Substitutions in a nanobody against a Rotaria GAF domain-containing protein

The surface that the nanobody covered on this GAF domain-containing protein from Rotaria was formed by short helices and loops, with phenylalanines set among acidic side chains and an arginine. All structures and outcomes here were computed, and none was tested by experiment.

Target: MELSNQSFIKTIFDSHDTTLEQILNRVVQRVGEILNVDRCFIGVRDPLKERCLVAFVWGRPNFKSNEFSQANWVEEESFVDDDPLYKVALACQSSIYIEDVETTSPEILNRDFESRFCGHRAFIHGHIVQDGVLWGTLEPCVFDHPRQWTEDEHIFIETLLPLLANYVKEYVTKLQIGES

Starting nanobody: QVQLQESGGGLVQAGGSLRLSCAASGHTSSIKTMGWFRQAPGKEREFVGAIRRKNGSTSYADSVKDRFTISRDNAKNTVYLEMNNLKPEDTAVYYCAAGKYGLIVGLSERDYDYWGQGTQVTVSS

Backbone model:
């Protein structure tokens, strides 16, 4: 099945899942499996309060990660000046594909920040953007070795991200209402 | 180069209170976060809580939430840990830590760049 096939990509959302949480958990699982990575997560963004949350995490069977866990909401001002990737995401610019954190230019990413708070060696910084607003990130992650991202994998992610945006926006809106 | 010095440890009865202090010296302008860890005998060092230097926002471990309070005095480069309703399981060496990043959701020791020598807190039953 072609990774770039839009009908195939839409089947990731076609399920008997009835809640936003179930759908988004399936997304991180399916993306992680399709790309054959170690971890995949969705960080959601509350643009009104300028904060983000790692809300959905999948790890391959037997994967151990003690470097990055689901956390409470984090104020963007606490890290954005130290995280060039997140600045690009906030500017709603193109997603960034990192083949090797250890050899990537410091103009693109802060290696110390990535190593300390994420721990991955290669990953995709996928930008979930709708109408000029960043609503989240999709981050499939490989540990312990570099990873090349094929053209088909680029197309898969770039096709998936717009389809994902409505679900993520709805989820964040639900959380905002629950806190009011 | 930042040096951290804890003080205020000691022996206290269960239900009691204690206030720890941590004074930072050296190149303190590079510090964005200060926090507290503790290590009980035979256990791994665990996160207690942290405070962001710029805006004073705090994060706490669930085991100490609502009993412990972290505050800061930026003019003195000092943070405090007020411990109330102390329990025997709070017995540990308490370490002050400081980090160059403002992110305080990190519960790992590796998120912090500077460490104090530790101060003993003993809570008797």
């Amino acid at each position: 099945m072609e990774l770039s096939n839009q009908s195939f990509i839409k089947t990731i959302f076609d399920s008997h899942d009835t809640t936003l949480e179930q759908i988004l958990n399936r997304v991180v699982q399916r993306v992680g499996e399709i790309l054959n990575v170690d971890r995949c997560f969705i960080g959601v963004r509350d643009p009104l309060k300028e904060r983000c949350l790692v809300a959905f995490v999948w790890g391959r069977p037997n994967f151990k990660s003690n470097e990055f866990s689901q956390a409470n909401w984090v104020e963007e001002e606490s890290f954005v000046d130290d995280d060039p990737l997140y600045k690009v995401a906030l500017a709603c610019q193109s997603s960034i594909y990192i083949e090797d954190v250890e050899t990537t230019s410091p103009e693109i990413l802060n290696r110390d920040f990535e190593s300390r708070f994420c721990g991955h060696r290669a990953f995709i910084h996928g930008h979930i953007v709708q109408d000029g607003v960043l609503w989240g990130t999709l981050e499939p992650c490989v540990f312990d070795h570099p990873r090349q991202w094929t053209e088909d994998e680029h197309i898969f992610i770039e096709t998936l991200l717009p389809l994902l945006a409505n679900y993520v926006k709805e989820y964040v809106t639900k959380l905002q209402i629950g806190e009011s | 180069q930042v040096q951290l010095q804890e003080s205020g440890g000691g022996l206290v009865q269960a239900g009691g209170s204690l206030r720890l202090s941590c004074a930072a010296s050296g190149h303190t302008s590079s510090i964005k976060t200060m926090g507290w860890f503790r290590q009980a005998p035979g256990k791994e060092r665990e996160f207690v809580g942290a405070i962001r230097r710029k805006n004073g926002s705090t994060s706490y471990a669930d085991s100490v939430k609502d009993r412990f309070t972290i505050s800061r005095d930026n003019a003195k480069n000092t943070v405090y840990l007020e411990m109330n309703n102390l329990k025997p399981e709070d017995t540990a060496v308490y370490y002050c830590a400081a980090g160059k990043y403002g992110l305080i959701v990190g519960l790992s020791e590796r998120d912090y760049d500077y460490w104090g020598q530790g101060t003993q807190v003993t809570v008797s039953s």

Residues are numbered sequentially along each chain, not by an antibody scheme. At the start, the binder's CDR3 lay against target F79, F113, R116 and F117, while its CDR2 met target E75, E77 and S78. Each design was made from, and compared with, the best so far, called the incumbent.

Design 1. With D111→T and Y112→F in CDR3, predicted binding rose sharply, and both substitutions were carried forward. Binder D111 had touched target F117 and hydrogen-bonded to target R116 through the backbone, whereas T111 packed against both. Binder residue 112 only grazed R116 before and after. Removing a charge beside an aromatic ring may have helped, but neither substitution was tested alone. The gain came despite lost hydrogen bonds to target E77 and S78.

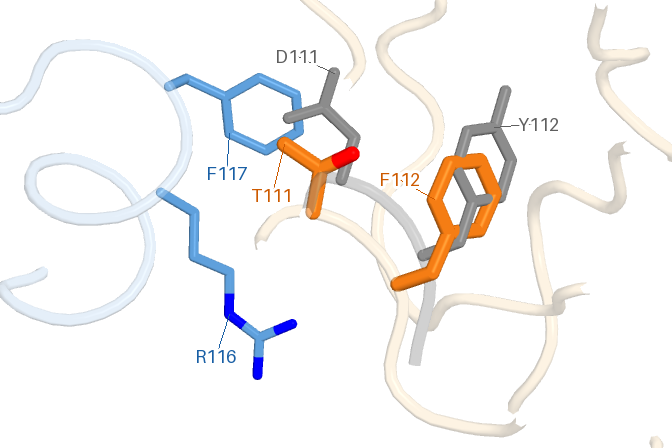
D111→T and Y112→F near target R116 and F117, with old side chains in gray, new ones in orange and target residues in blue. Each close-up shows one of several predicted models, with close polar atoms joined by dashes; the text counts only contacts that most of the models share.

Design 2. The variant with G106→N and R110→K in CDR3 was predicted to be beneficial and became the incumbent. Binder G106 had hardly reached target F117, while N106 lay against target E67 and F68. Binder K110 kept the arginine's hydrogen bond to the backbone of target S115 and its packing on R116, but lost a second bond to S115. The added contact at 106 was a plausible cause, though the pair shared the credit.

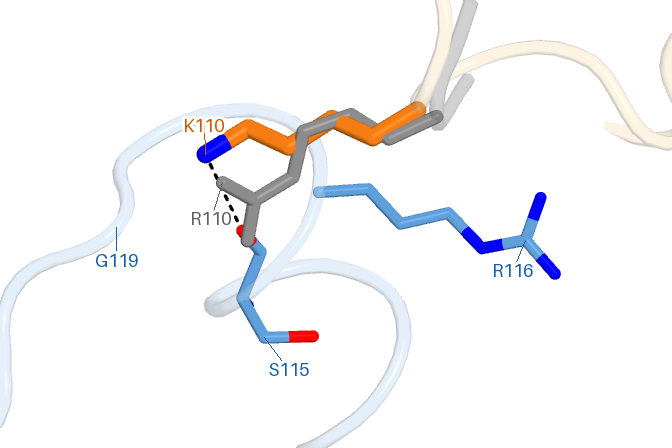
R110→K beside target S115, R116 and G119.

Design 3. When L107→P was made in CDR3, predicted binding went down. The leucine had only brushed target F117, and the proline made no lasting contact. Neighbouring binder N106 also lost target F68, suggesting that proline's restricted backbone disturbed the loop.

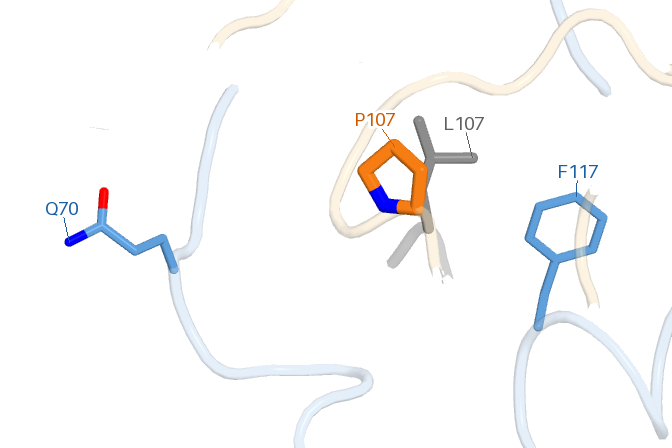
L107→P near target Q70 and F117.

Design 4. Given R52→H in CDR2 and G102→D in CDR3, predicted binding dropped steeply. Binder R52 had formed a salt bridge with target E77 and rested on S78, which binder G102 just touched. The variant could not be placed on the target with confidence. Trading a positive charge for a negative one near an acidic patch probably hurt, although the two effects could not be separated.

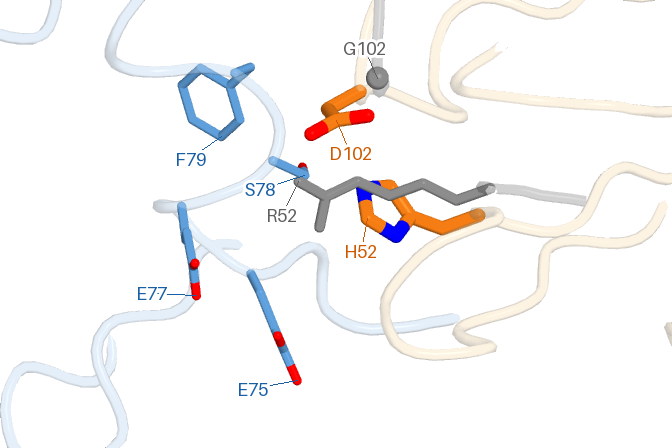
G102→D and R52→H near target E75, E77, S78 and F79.

Design 5. The CDR3 pair K100→H and K110→L was predicted to be detrimental. Binder K100 had formed a salt bridge with target D112, despite sitting near the like charge of target R116, and H100 held no stable contact. Binder L110 gave up the bond to target S115 and the packing on R116, making a backbone hydrogen bond to R116 instead. Contacts from binder Y101 and N106 thinned too. Either lysine may have mattered.

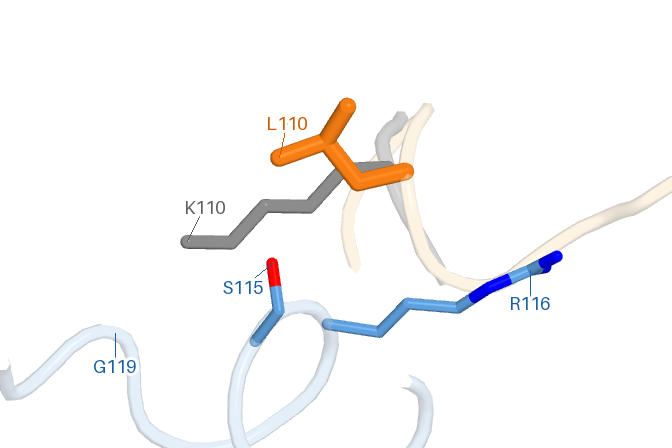
K110→L beside target S115, R116 and G119.

Design 6. Once R52→N in CDR2 and L103→Q in CDR3 were introduced, modelled binding went down. Binder N52 hydrogen-bonded to target S78, but the salt bridge to E77 was gone. Binder L103 had nestled among target V74, F79, F113 and F117, and the polar glutamine reached only the last two. Small gains elsewhere, including a bond from binder N55 to S78 in place of one to target E75, evidently did not compensate.

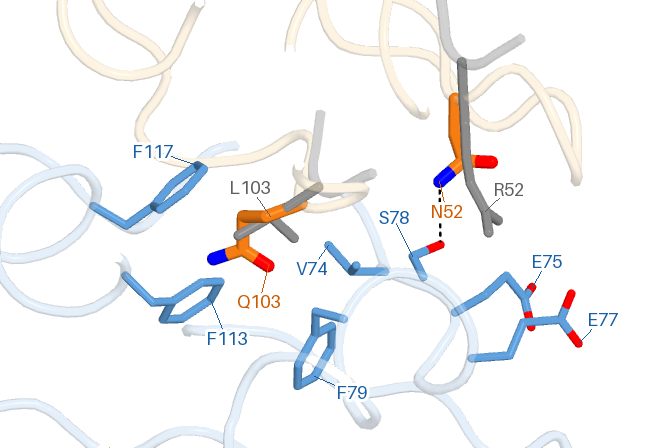
L103→Q and R52→N among target V74, E75, E77, S78, F79, F113 and F117.

Design 7. With L103→R alone, predicted binding dropped. Like glutamine, arginine stayed against target F113 and F117 but lost V74 and F79. This hydrophobic pocket appeared to suit a branched, nonpolar side chain better than a long one with a polar or charged tip.

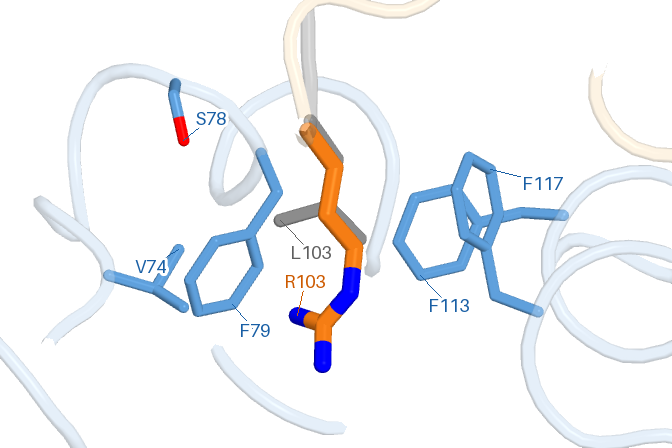
L103→R among target V74, S78, F79, F113 and F117.

Design 8. Combining G102→A and N106→G in CDR3 was predicted to be inconsequential, and the incumbent stayed. Binder A102 sat more firmly on target S78 than glycine had, while G106 gave up the packing on target E67 and F68. Binder V105 gained target Q70, and binder L103 lost F79. Gains and losses may have cancelled, or N106 may have mattered less than its contacts implied.

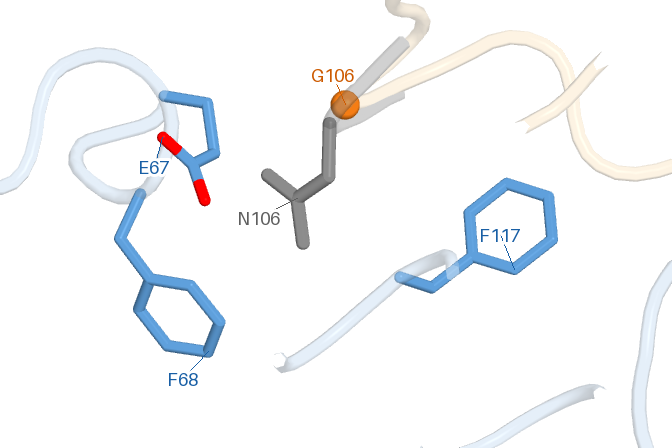
N106→G near target E67, F68 and F117.

Design 9. When V105→Y was made in CDR3, predicted binding stayed put, and the valine was retained. The tyrosine kept valine's contact with target V74 and added target N72. There was room for a ring, but extra contact with this polar loop residue brought no clear benefit.

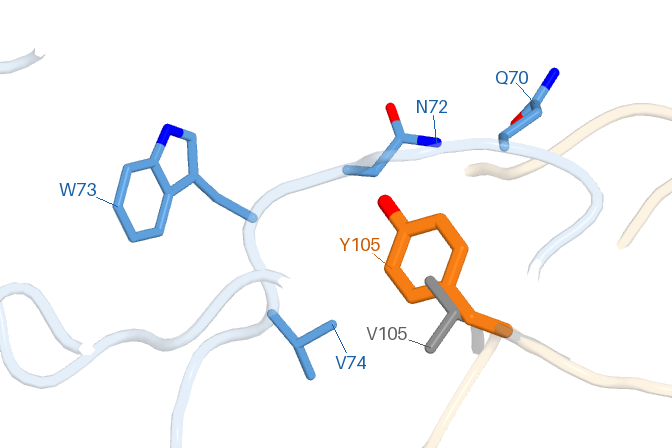
V105→Y beside target Q70, N72, W73 and V74.

Design 10. Given Y101→D and D113→N in CDR3, predicted binding fell heavily. Binder Y101 had packed against target D82, D112, F113, R116 and F117 and hydrogen-bonded to D112, while binder D113 had formed a salt bridge with target R116. No reliable binding position emerged for the variant. A carboxylate between two target aspartates would probably be repelled, and the lost salt bridge may have added to the cost.

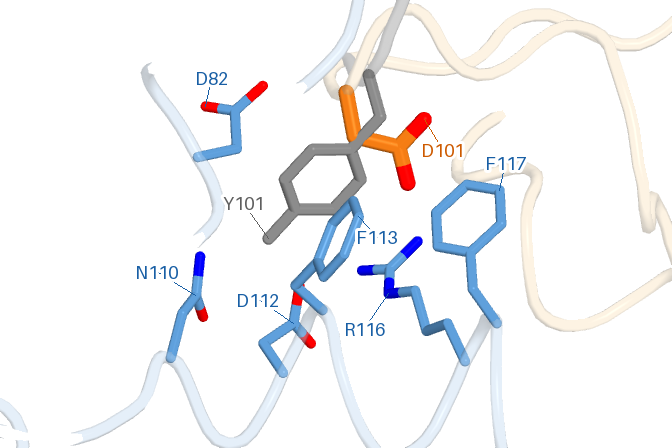
Y101→D, with the variant laid onto the earlier design's pose, among target D82, N110, D112, F113, R116 and F117.

Design 11. The variant carrying R52→Y in CDR2 and T111→K in CDR3 was predicted to be detrimental. Binder Y52 still leaned on target S78 but could not form the salt bridge to E77. Binder K111 packed on target R116 and F117 as threonine had, while bringing a positive charge near the arginine. Binder N55 and N106 gained hydrogen bonds, and binder K110 lost its bond to target S115. Every replacement of R52 had fared worse, though always alongside a second substitution.

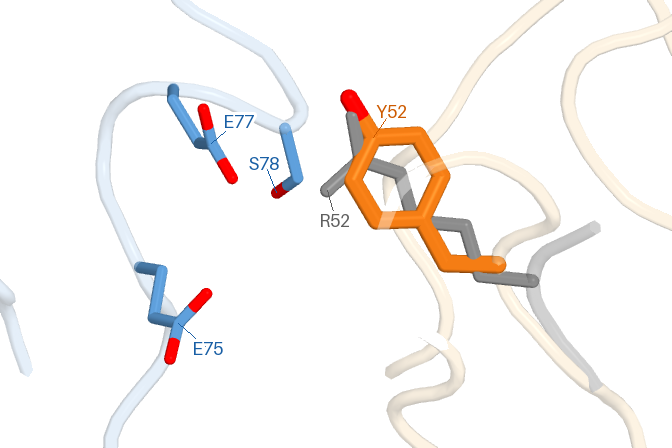
R52→Y beside target E75, E77 and S78.

Design 12. After F112→A in CDR3, modelled binding went down sharply. Both side chains only skimmed target R116, so direct contact did not explain the loss. Binder Y101 lost its packing on R116, and binder N106 lost target F68. The ring at 112 may have supported the shape of CDR3 from within the nanobody.

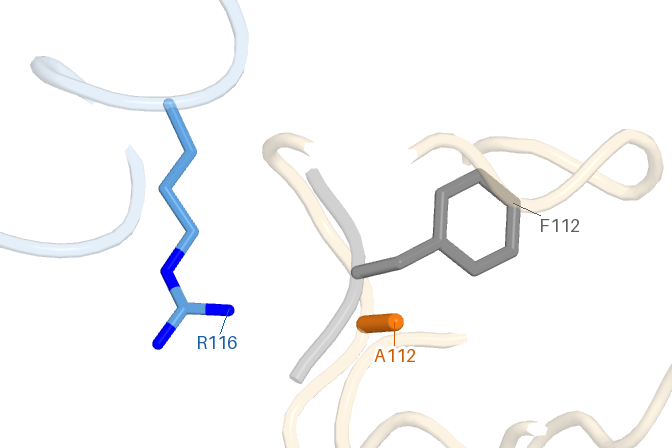
F112→A near target R116.

Design 13. With Y101→M alone, predicted binding dropped steeply. Methionine still touched target D82, D112, F113 and F117, but lost the packing on R116 and the hydrogen bond to D112. Binder K100 also lost its salt bridge, and binder L103 lost target V74. A flexible hydrophobic chain seemed unable to hold this region together as tyrosine had.

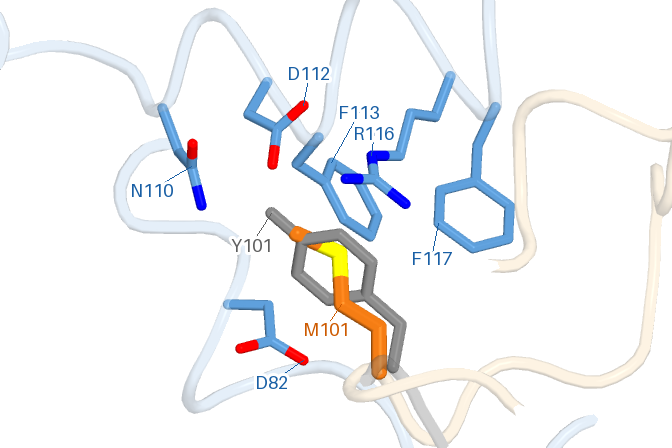
Y101→M among target D82, N110, D112, F113, R116 and F117.

Design 14. Pairing Y101→F with L103→A was predicted to be strongly detrimental. Binder F101 kept all of tyrosine's packing partners but had no hydroxyl to offer target D112. Binder A103 gained a backbone hydrogen bond to target S78, yet retained only F117 of leucine's pocket. The missing hydroxyl, the emptied pocket or both could have been responsible.

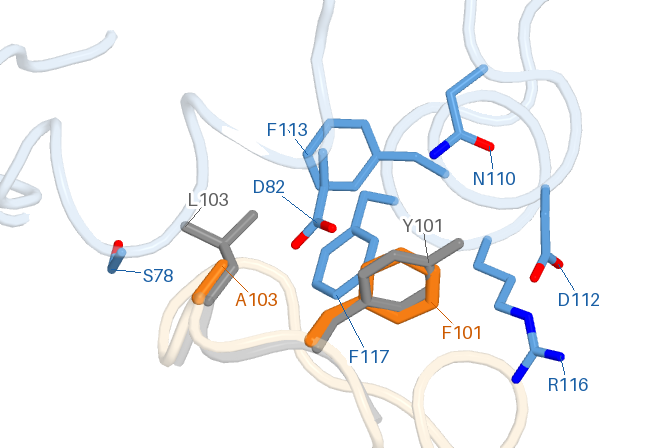
Y101→F and L103→A among target S78, D82, N110, D112, F113, R116 and F117.

Design 15. When Y101→R was made, predicted binding went down heavily, and the variant found no dependable position on the target. Arginine might have paired with target D82 or D112, but it would also have faced target R116 and lacked a ring to set against the phenylalanines. The site appeared to need tyrosine's shape and hydrogen bonding more than a charge.

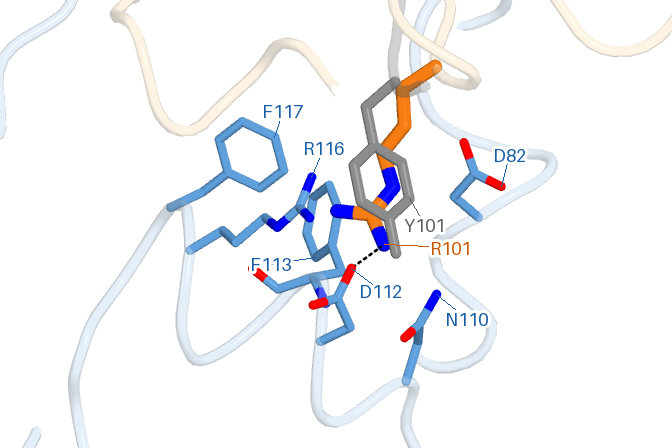
Y101→R among target D82, N110, D112, F113, R116 and F117.

Design 16. Given V105→F in CDR3, predicted binding rose, and the substitution was kept. Where valine had touched target V74, phenylalanine packed against target V54, F68 and A71. Binder N106 left target E67 and hydrogen-bonded to the backbone of S69, and binder S59 met target Q70. Since tyrosine had brought no gain here, size alone was not the explanation. Lacking a hydroxyl, this ring could probably settle into a nonpolar recess that tyrosine had not entered.

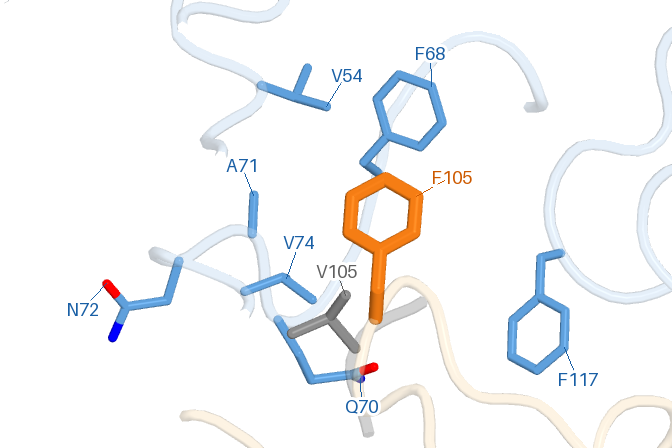
V105→F among target V54, F68, Q70, A71, N72, V74 and F117.

The best design was design 16, which carried V105→F, G106→N, R110→K, D111→T and Y112→F. Its interface was modelled with confidence, and it was predicted to bind far better than the starting nanobody.

Final nanobody: QVQLQESGGGLVQAGGSLRLSCAASGHTSSIKTMGWFRQAPGKEREFVGAIRRKNGSTSYADSVKDRFTISRDNAKNTVYLEMNNLKPEDTAVYYCAAGKYGLIFNLSEKTFDYWGQGTQVTVSS

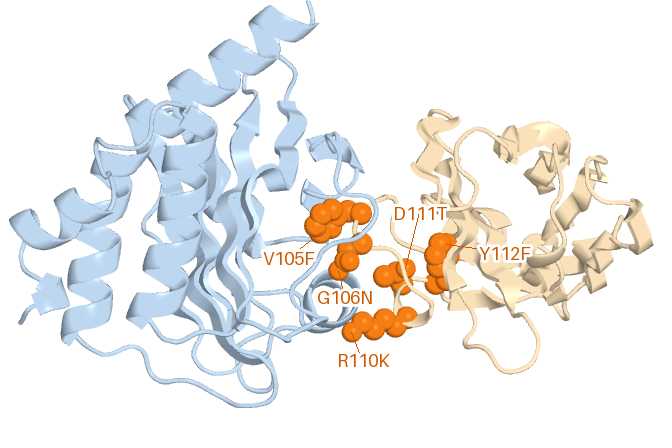
The whole final complex, with the target in pale blue, the binder in pale orange and side chains that differ from the start as orange spheres.

Against this target, the predictions favored three CDR3 anchors: tyrosine at 101, packed on target F113, R116 and F117 and bonded to D112; leucine at 103, among target V74, F79, F113 and F117; and phenylalanine at 105, against target V54, F68 and A71. They also favored a ring at binder 112, probably as support for the loop.

Around that core, the preferred designs had complementary charges: binder R52 at target E75 and E77, binder K100 at target D112, and binder D113 at target R116. They also had uncharged T111 against target F117, with N106 and K110 bonding to the target's backbone. The evidence for these positions came only from paired substitutions and was less certain.

The predictions argued against replacing Y101, putting polar or very small residues at 103, placing proline at 107 or alanine at 112, and, more tentatively, removing positive charge or adding negative charge beside the target's acidic patch.